A tyrosine, with an aromatic ring to lie against and a hydroxyl to hydrogen-bond with, stands on one of the strands of TusB from Candidatus Erwinia haradaeae. Together with neighboring strands and an adjacent helix, it formed the target site for a nanobody of 113 residues. All structures here were modelled, and every outcome reflects a computed assessment of the interface, with no affinity measured.

Target sequence: MLHTISRSPFYCDFPAILRLMSAGDDVLLLEDGVLSAIQGAETLKGLLNIMISLYILKEDLIARGLLIYISPQAQVISYDGFIELKIQHAQQISW

Starting nanobody: QVQLVESGGGLVQPGRSLRLSCAASGYRLGLFATAWYRQAPGKQRELVASIDSLGTINYADSVKGRFTISRDNGKNTVYLQMNSLKPEDTAVYYCNVNNGKYWGQGTQVTVSS

In silico complex, binder last:
Amino acid sequence: MLHTISRSPFYCDFPAILRLMSAGDDVLLLEDGVLSAIQGAETLKGLLNIMISLYILKEDLIARGLLIYISPQAQVISYDGFIELKIQHAQQISW
Amino acid sequence: QVQLVESGGGLVQPGRSLRLSCAASGYRLGLFATAWYRQAPGKQRELVASIDSLGTINYADSVKGRFTISRDNGKNTVYLQMNSLKPEDTAVYYCNVNNGKYWGQGTQVTVSS
């Protein structure tokens, strides 16, 4: 399953979102959701404690000046990479 | 369906070179990170070299200056050029795409007199 998170962790119930994820899910952070993967953030710890694959949209990092602050444990991808994730998944949940 | 096919392994003498190839189908290699891992008998699988979707390249310290990762997007193939091979490079080498999502079957590299 592909989860997309577009909302800032400061304006949503991030722990509740994490509880709905399963091991093996793909998680893409986009828009303000990219704030969840800043190096050292508690939200990043939460994501990394689950056996999920973590992706971050390059375009949204660049737009926010955050590219250099992102943990190397997350995979930065282009919009074309996002399209490929959608092709690889039958179901998607947006948060 | 994503498939990864490694080739180029074999038995070689110390100091010689090999070039490994990993051809992908059902997947565009440049969209996600691609890596070579290796596993020697009795050891854990370890990262050898990686190239991410941004083009950033990393090498294990044990192979820096001897190994080179490259990608040919036109052929949808990633390569590992292995120069100055040592007995300690003996392992099964695995192509990996997307940080552990997709693995090839592995190709044996043996460096021995």
């Amino acid at each position: 399953m592909l989860h997309t998170i577009s909302r800032s962790p400061f304006y949503c119930d991030f722990p509740a979102i994490l509880r709905l994820m399963s091991a093996g899910d793909d998680v893409l952070l986009l828009e303000d959701g990219v704030l969840s993967a800043i190096q050292g953030a508690e939200t990043l710890k939460g994501l990394l404690n689950i056996m999920i694959s973590l992706y971050i949209l390059k375009e949204d990092l660049i737009a926010r000046g955050l590219l250099i602050y992102i943990s190397p444990q997350a995979q930065v991808i282009s919009y074309d990479g996002f399209i490929e994730l959608k092709i690889q998944h039958a179901q998607q949940i947006s948060w | 369906q994503v498939q990864l096919v490694e080739s180029g392994g074999g038995l070689v003498q110390p100091g010689r070179s090999l070039r490994l190839s990993c051809a992908a189908s059902g997947y565009r290699l440049g969209l996600f990170a691609t890596a070579w891992y290796r596993q020697a008998p009795g050891k854990q699988r370890e990262l050898v070299a990686s190239i991410d979707s941004l083009g950033t390249i990393n090498y294990a310290d044990s192979v820096k200056g001897r190994f080179t990762i490259s990608r040919d997007n036109g052929k949808n193939t990633v390569y590992l050029q292995m120069n100055s091979l040592k007995p300690e490079d003996t392992a099964v080498y695995y192509c990996n795409v997307n940080n552990g999502k997709y693995w090839g079957q592995g190709t044996q590299v043996t460096v021995s007199s």

Residues are numbered sequentially along each chain, without an antibody numbering scheme. In the starting model, the nanobody's CDR1 placed Phe32 between the target's Tyr55, Gln75 and Ile77 on the strands and Gly81, Glu84 and Leu85 on the helix, while Leu31 lay against the helix nearby. CDR2 met the target's Lys58 and Val76, and CDR3 reached its Asp26, Tyr55, Gln75 and Gln88. Each variant carried one change to the nanobody and was compared with the best design so far, initially this one.

With F32L, in CDR1, predicted affinity fell steeply. The phenylalanine had touched both the strands and the helix of the target, and with leucine in its place the nanobody could no longer be positioned reliably. Leucine is hydrophobic too, but smaller and branched, which suggests that greasiness alone could not replace the broad, flat ring.

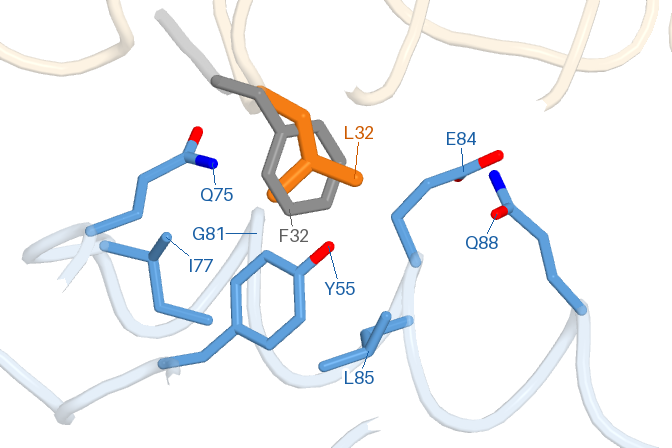
F32L among the target's Tyr55, Gln75, Ile77, Gly81, Glu84 and Leu85, with the old side chain in gray, the new one in orange and target residues in blue. Throughout, dashed lines are the polar contacts of just the one model drawn; the text goes by what most predictions agree on, which may be fewer bonds.

N98S, in CDR3, left predicted affinity about level. Asn98 had hydrogen-bonded to the target's Tyr55 and Gln75 and rested against the tyrosine. Serine gave up the resting contact but kept the hydrogen bonds, and the backbone of the nanobody's Gly26 gained a bond to the target's Gln88. A smaller polar group apparently sufficed, though the change was not retained.

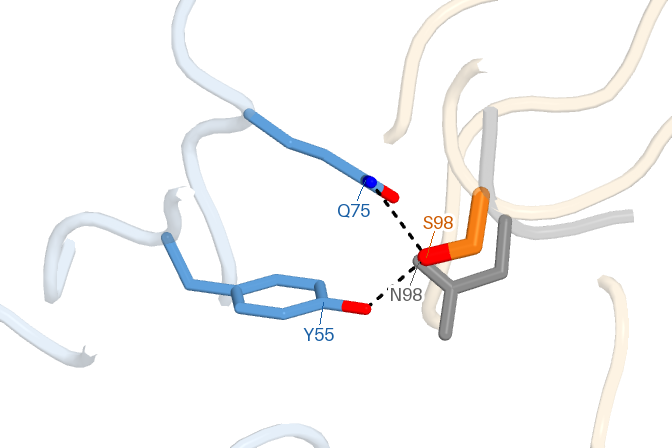
N98S beside the target's Tyr55 and Gln75.

F32H was computed to be strongly unfavorable. The phenylalanine's contacts across strands and helix gave way to a model with no dependable binding arrangement. Histidine kept a flat ring, but a smaller and more polar one, probably a poor partner for the target's Ile77 and Leu85.

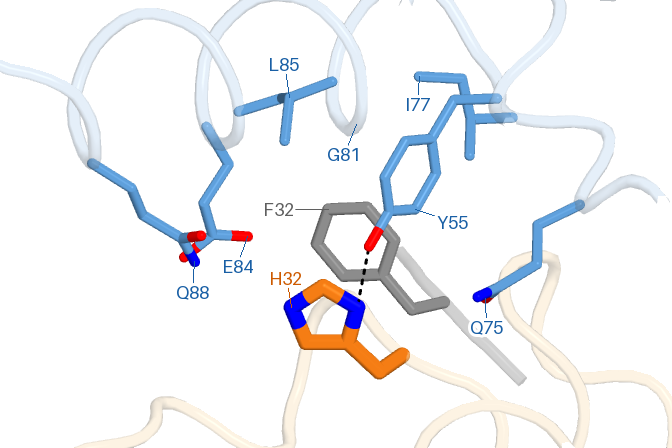
F32H with the target's Tyr55, Gln75, Ile77, Gly81, Glu84 and Leu85.

By the score, Y102N in CDR3 was neither superior nor inferior, and the tyrosine stayed. Tyr102 had formed a hydrogen bond with the target's Gln88, whereas the shorter asparagine made no lasting contact. That bond seemed to be worth little, as is common where water can stand in for a lost partner.

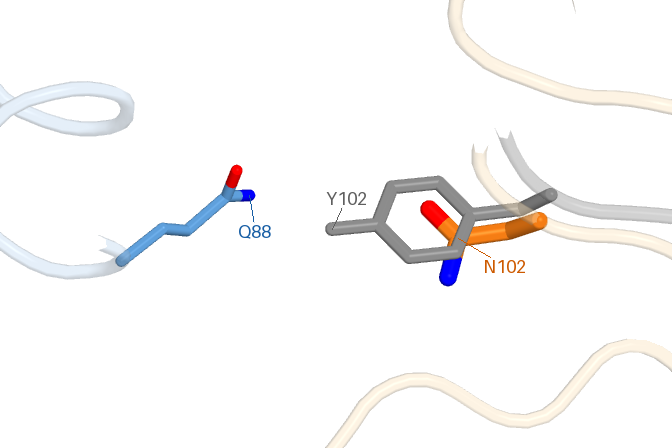
Y102N near the target's Gln88.

The CDR1 change T34S was computed to be roughly neutral and was not kept. Neither threonine nor serine held a contact with the target, so removing a methyl group here had little at the interface to disturb.

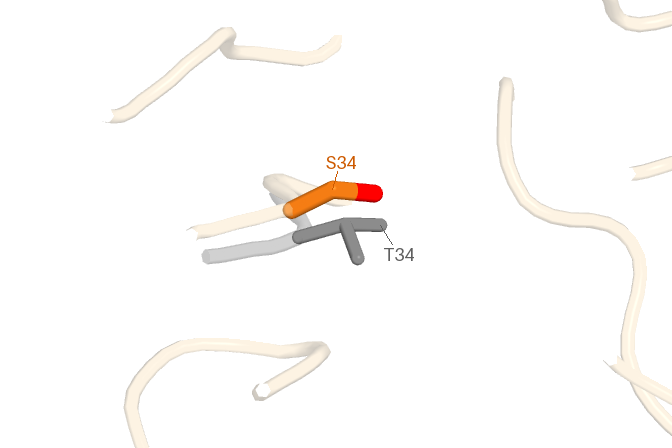
T34S, with no target residue close enough to be drawn.

K101N, in CDR3, was predicted to impair binding. Lys101 had made a salt bridge with the target's Asp26, while asparagine only grazed the target's Tyr55. A short, neutral amide has neither the reach nor the charge of lysine, and the lost ion pair was the likely cost.

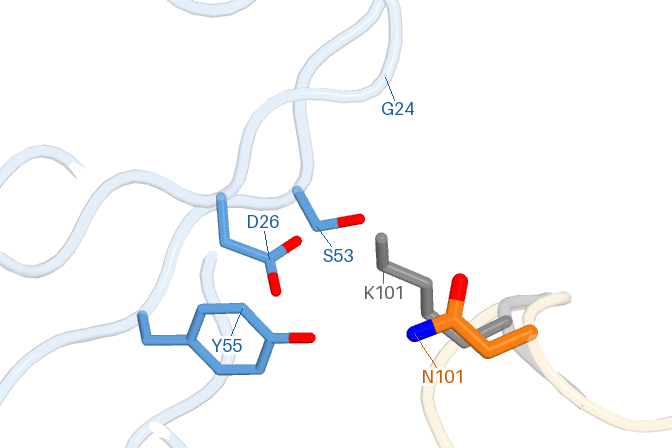
K101N with the target's Gly24, Asp26, Ser53 and Tyr55.

In CDR2, S53W proved far inferior by the score. The nanobody's Ser53 had hydrogen-bonded to the backbone of the target's Val76, and the tryptophan variant yielded no trustworthy complex. Bonding to a strand backbone requires a close approach, which a bulky indole lacking the hydroxyl presumably prevented.

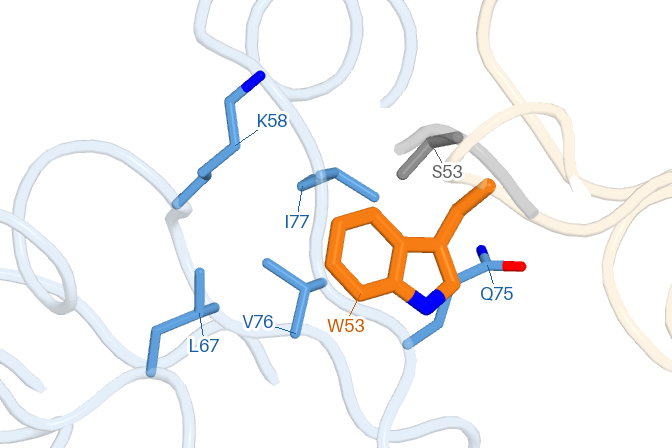
S53W against the target's Lys58, Leu67, Gln75, Val76 and Ile77.

Predicted affinity fell with Y27A, in CDR1. Tyr27 had only brushed the target's Glu84, and alanine lost even that. The nanobody's Phe32 also lost touch with the target's Leu85. So faint a direct contact hardly explained the result, and the tyrosine may have helped to hold the loop in shape.

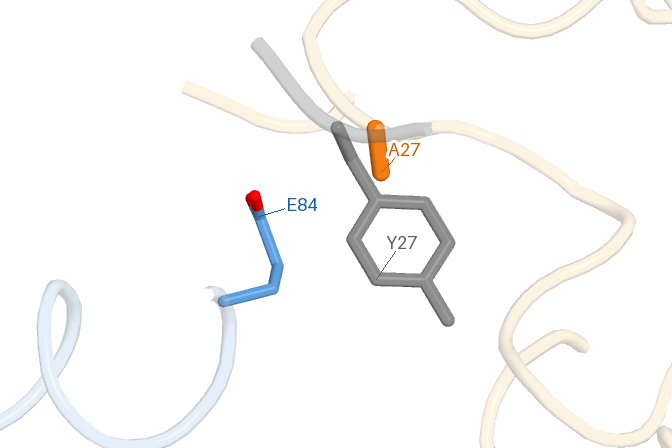
Y27A near the target's Glu84.

F32Y was computed to be unfavorable. Like phenylalanine, tyrosine lay against the target's Tyr55, Gln75 and Ile77, and it added a hydrogen bond to the backbone of Gly81. However, the ring's snug contacts with the helix at Gly81, Glu84 and Leu85 disappeared. The new bond apparently did not pay for fitting a hydroxyl into this space.

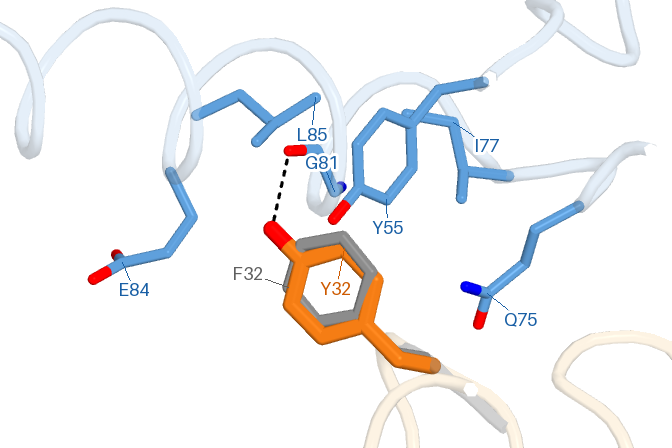
F32Y among the target's Tyr55, Gln75, Ile77, Gly81, Glu84 and Leu85.

With S53T, in CDR2, predicted affinity rose, and this variant became the best design so far. Threonine preserved the serine's hydrogen bond to the backbone of the target's Val76. Elsewhere, the nanobody's Tyr102 settled against the target's Gln88, while its Phe32 and Leu54 lost contact with the target's Gly81 and Val76, respectively. These mixed shifts offered no clear explanation. The added methyl group may have steadied the hydroxyl or filled a little space, without the crowding expected of tryptophan.

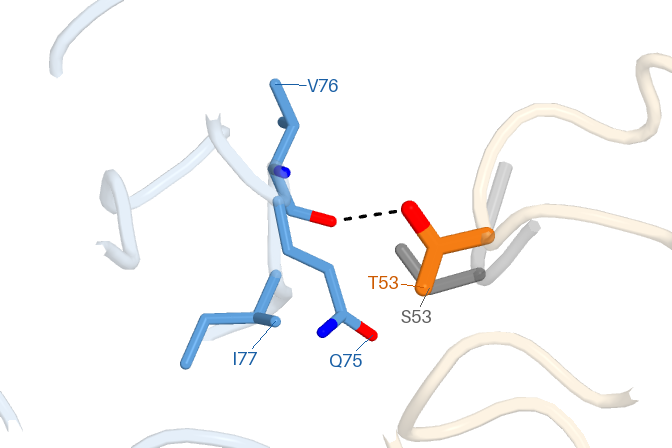
S53T beside the target's Gln75, Val76 and Ile77.

A33T, made in CDR1 of the design carrying Thr53, produced no appreciable shift in predicted affinity and was set aside. Ala33 had bonded to the target's Gln75 through its backbone. Threonine kept that bond and added one from its side chain. Because a polar group must shed water to form such a bond, the net gain can be negligible.

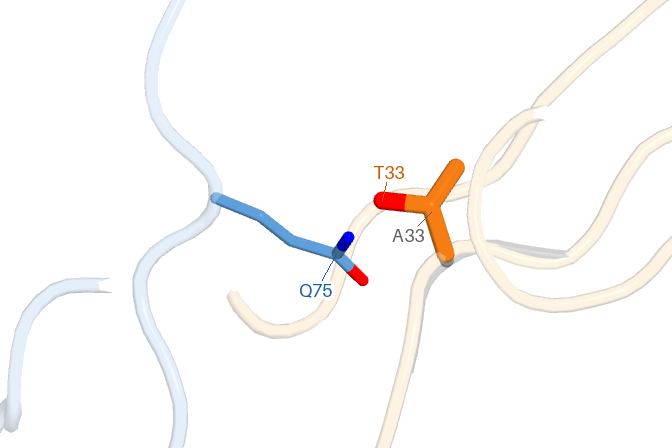
A33T next to the target's Gln75.

N98D, in CDR3, was predicted to improve binding, and it joined Thr53 in the best design so far. Aspartate, nearly the same shape as asparagine, kept the hydrogen bonds to the target's Tyr55 and Gln75 and the contact with the tyrosine. Its carboxylate may have accepted those bonds more strongly.

The surroundings shifted as well. In CDR1, the backbones of Gly26 and Arg28 bonded to the target's Gln88 and Glu84, respectively, and Tyr27 came to lie against Gln88. In exchange, Arg28 gave up a salt bridge with the target's Asp80, and the nanobody's Tyr102 largely withdrew from Gln88. The predicted benefit could therefore have come partly from this new seating of CDR1 along the helix.

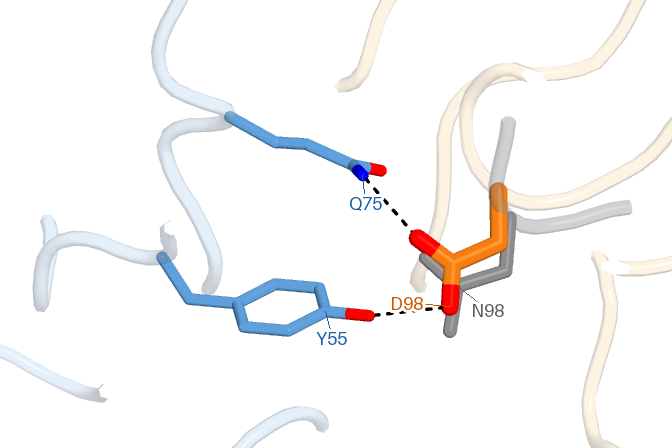
N98D with the target's Tyr55 and Gln75.

K101W, in CDR3, was predicted to impair binding severely. Lys101 by then both paired with the target's Asp26 and hydrogen-bonded to its Tyr55. With tryptophan, the model found no convincing placement for the nanobody. As with asparagine, the positive charge was gone, and a rigid, bulky ring probably added a steric penalty.

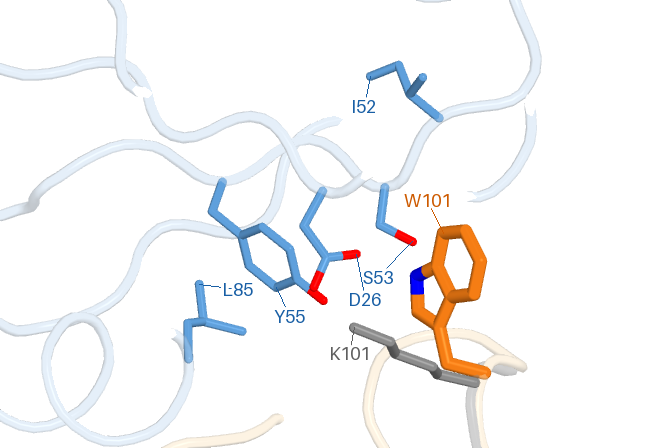
K101W, laid onto the earlier design's pose, with the target's Asp26, Ile52, Ser53, Tyr55 and Leu85.

For D98I, predicted affinity fell a long way. Isoleucine could not form the aspartate's hydrogen bonds to the target's Tyr55 and Gln75, and it merely skimmed Tyr55 and Gln88. The CDR1 contacts gained with aspartate vanished too. New contacts from the nanobody's Arg28, Leu54 and Asn99, to the target's Asp80, Val76 and Ser53 respectively, did not compensate. Since asparagine, serine and aspartate had all been accommodated, the position appeared to need a small hydrogen-bonding group.

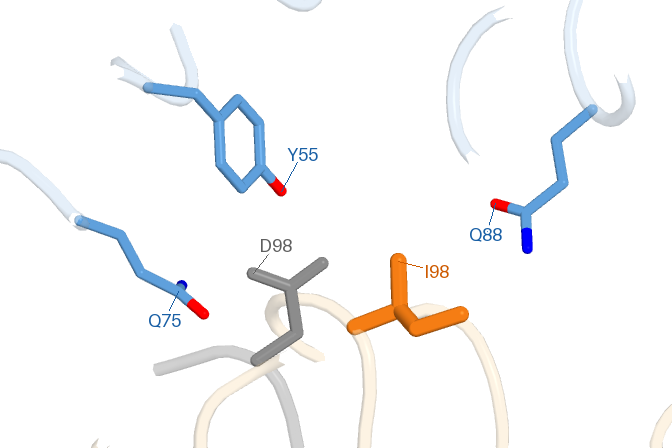
D98I near the target's Tyr55, Gln75 and Gln88.

F32L, now tried alongside Thr53 and Asp98, was computed to be highly unfavorable. Phenylalanine had still been spanning the target's strands and helix, and leucine once more left the binding arrangement unresolved. The gains elsewhere had evidently not made the ring dispensable.

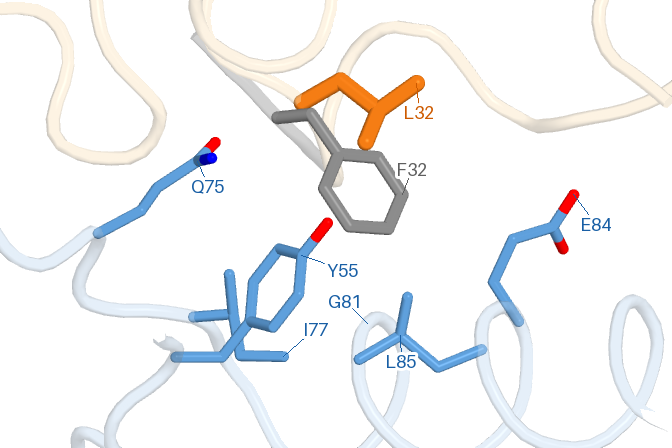
F32L, laid onto the earlier design's pose, among the target's Tyr55, Gln75, Ile77, Gly81, Glu84 and Leu85.

The CDR1 variant R28F was inferior by the score. Arg28 had lain along the target's Glu84 and bonded to it through the backbone, whereas phenylalanine kept only a glancing contact. Although any residue has a backbone, its side chain influences where that backbone sits. A flexible, positive arginine probably suited the acidic helix face around Asp80 and Glu84 better than a nonpolar ring did.

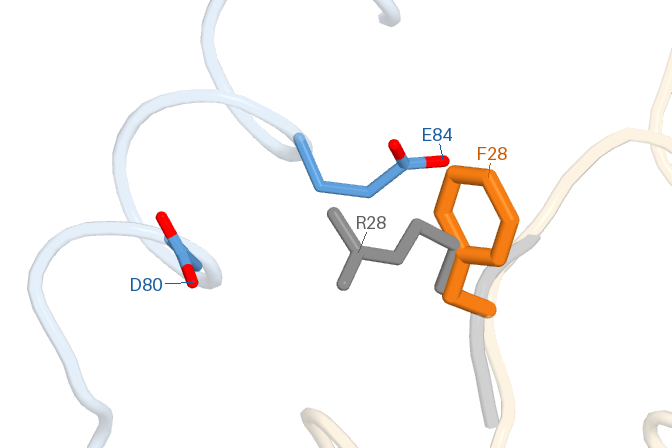
R28F by the target's Asp80 and Glu84.

Y27F, which removed a single hydroxyl from CDR1, lowered predicted affinity. Tyr27 had rested against the target's Glu84 and Gln88, but phenylalanine reached only Glu84. The nanobody's Gly26 and Arg28 lost their backbone bonds to the helix. Arg28 turned from Glu84 to the target's Asp80, and the nanobody's Tyr102 bonded to Gln88 again. Together with the alanine result, this suggested that the whole tyrosine, hydroxyl included, helped to position the loop.

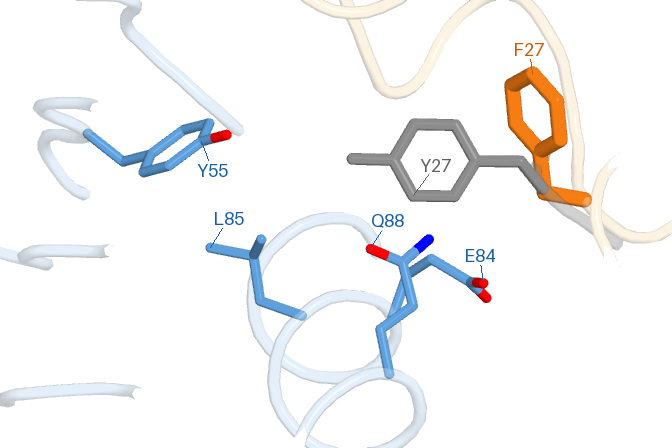
Y27F with the target's Tyr55, Glu84, Leu85 and Gln88.

F32Y, on the background of Thr53 and Asp98, was far inferior by the score. Tyrosine kept most of the phenylalanine's contacts and hydrogen-bonded to the backbone of the target's Gly81 and Leu85, while the nanobody's Leu31 gained contact with Glu84. Yet the ring no longer nestled against Leu85, and the nanobody's Gly26 and Arg28 lost their backbone bonds to the helix. In both backgrounds, the hydroxyl seemed to buy hydrogen bonds at the expense of fit.

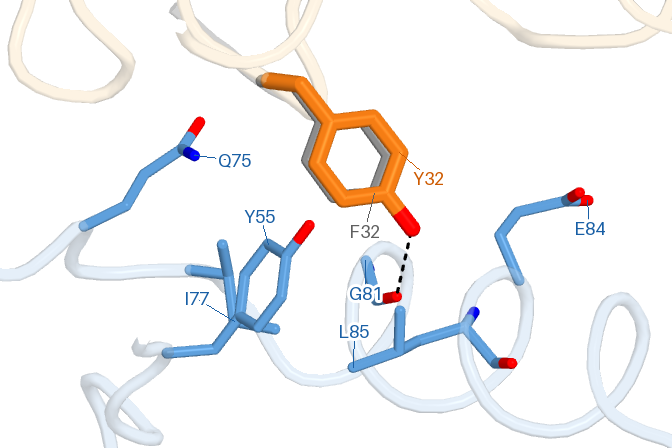
F32Y between the target's Tyr55, Gln75 and Ile77 and its Gly81, Glu84 and Leu85.

Y102D, in CDR3, was computed to be unfavorable. Tyr102 had been only lightly in touch with the target's Gln88, and aspartate made no persistent contact. The larger effect was on CDR1, where Gly26, Tyr27 and Arg28 lost the helix contacts gained with Asp98, and Arg28 returned to the target's Asp80. Neutral asparagine had been tolerated here, so the negative charge may have been responsible, although that earlier comparison used a different background.

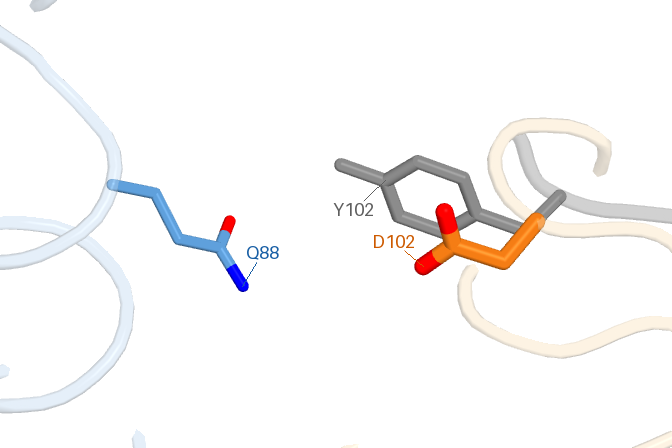
Y102D near the target's Gln88.

The best design overall carried S53T and N98D. It was far superior to the starting nanobody by the score, and its modelled interface was of moderate confidence.

Final nanobody: QVQLVESGGGLVQPGRSLRLSCAASGYRLGLFATAWYRQAPGKQRELVASIDTLGTINYADSVKGRFTISRDNGKNTVYLQMNSLKPEDTAVYYCNVDNGKYWGQGTQVTVSS

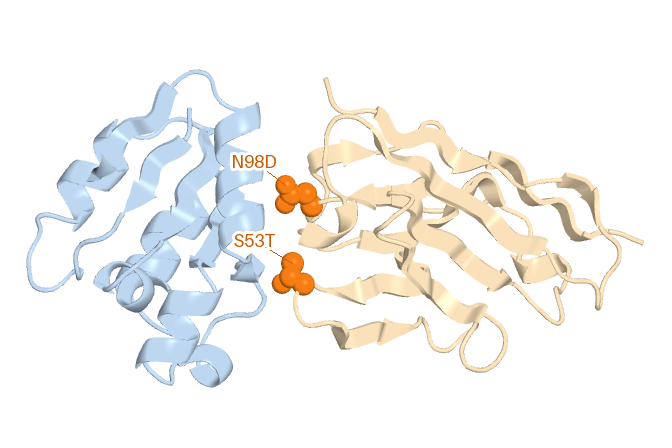
The whole final complex, with the target in pale blue, the nanobody in pale orange and the side chains that differ from the start as orange spheres.

For this target, the predictions favor a binder built around phenylalanine at position 32, its nonpolar ring lodged between the target's strands and helix. Around that anchor they favor small polar side chains: threonine at 53, bonding to the backbone of the target's Val76, and aspartate at 98, bonding to its Tyr55 and Gln75. Position 101 calls for a long, positive side chain such as lysine to reach the target's Asp26. In CDR1, tyrosine at 27 and arginine at 28 appear to support backbone bonds to Glu84 and Gln88 on the target's helix.

The predictions disfavor smaller or more polar replacements at binder position 32, great bulk at 53, a hydrophobic group at 98, loss of the charge at 101, trimming of Tyr27, a nonpolar ring at 28 and an acid at 102. Modest changes at 33 and 34 made little computed difference. An extra hydrogen bond was no guarantee of higher predicted affinity, and the favored changes were small ones that preserved a side chain's existing bonds while adjusting its shape or charge.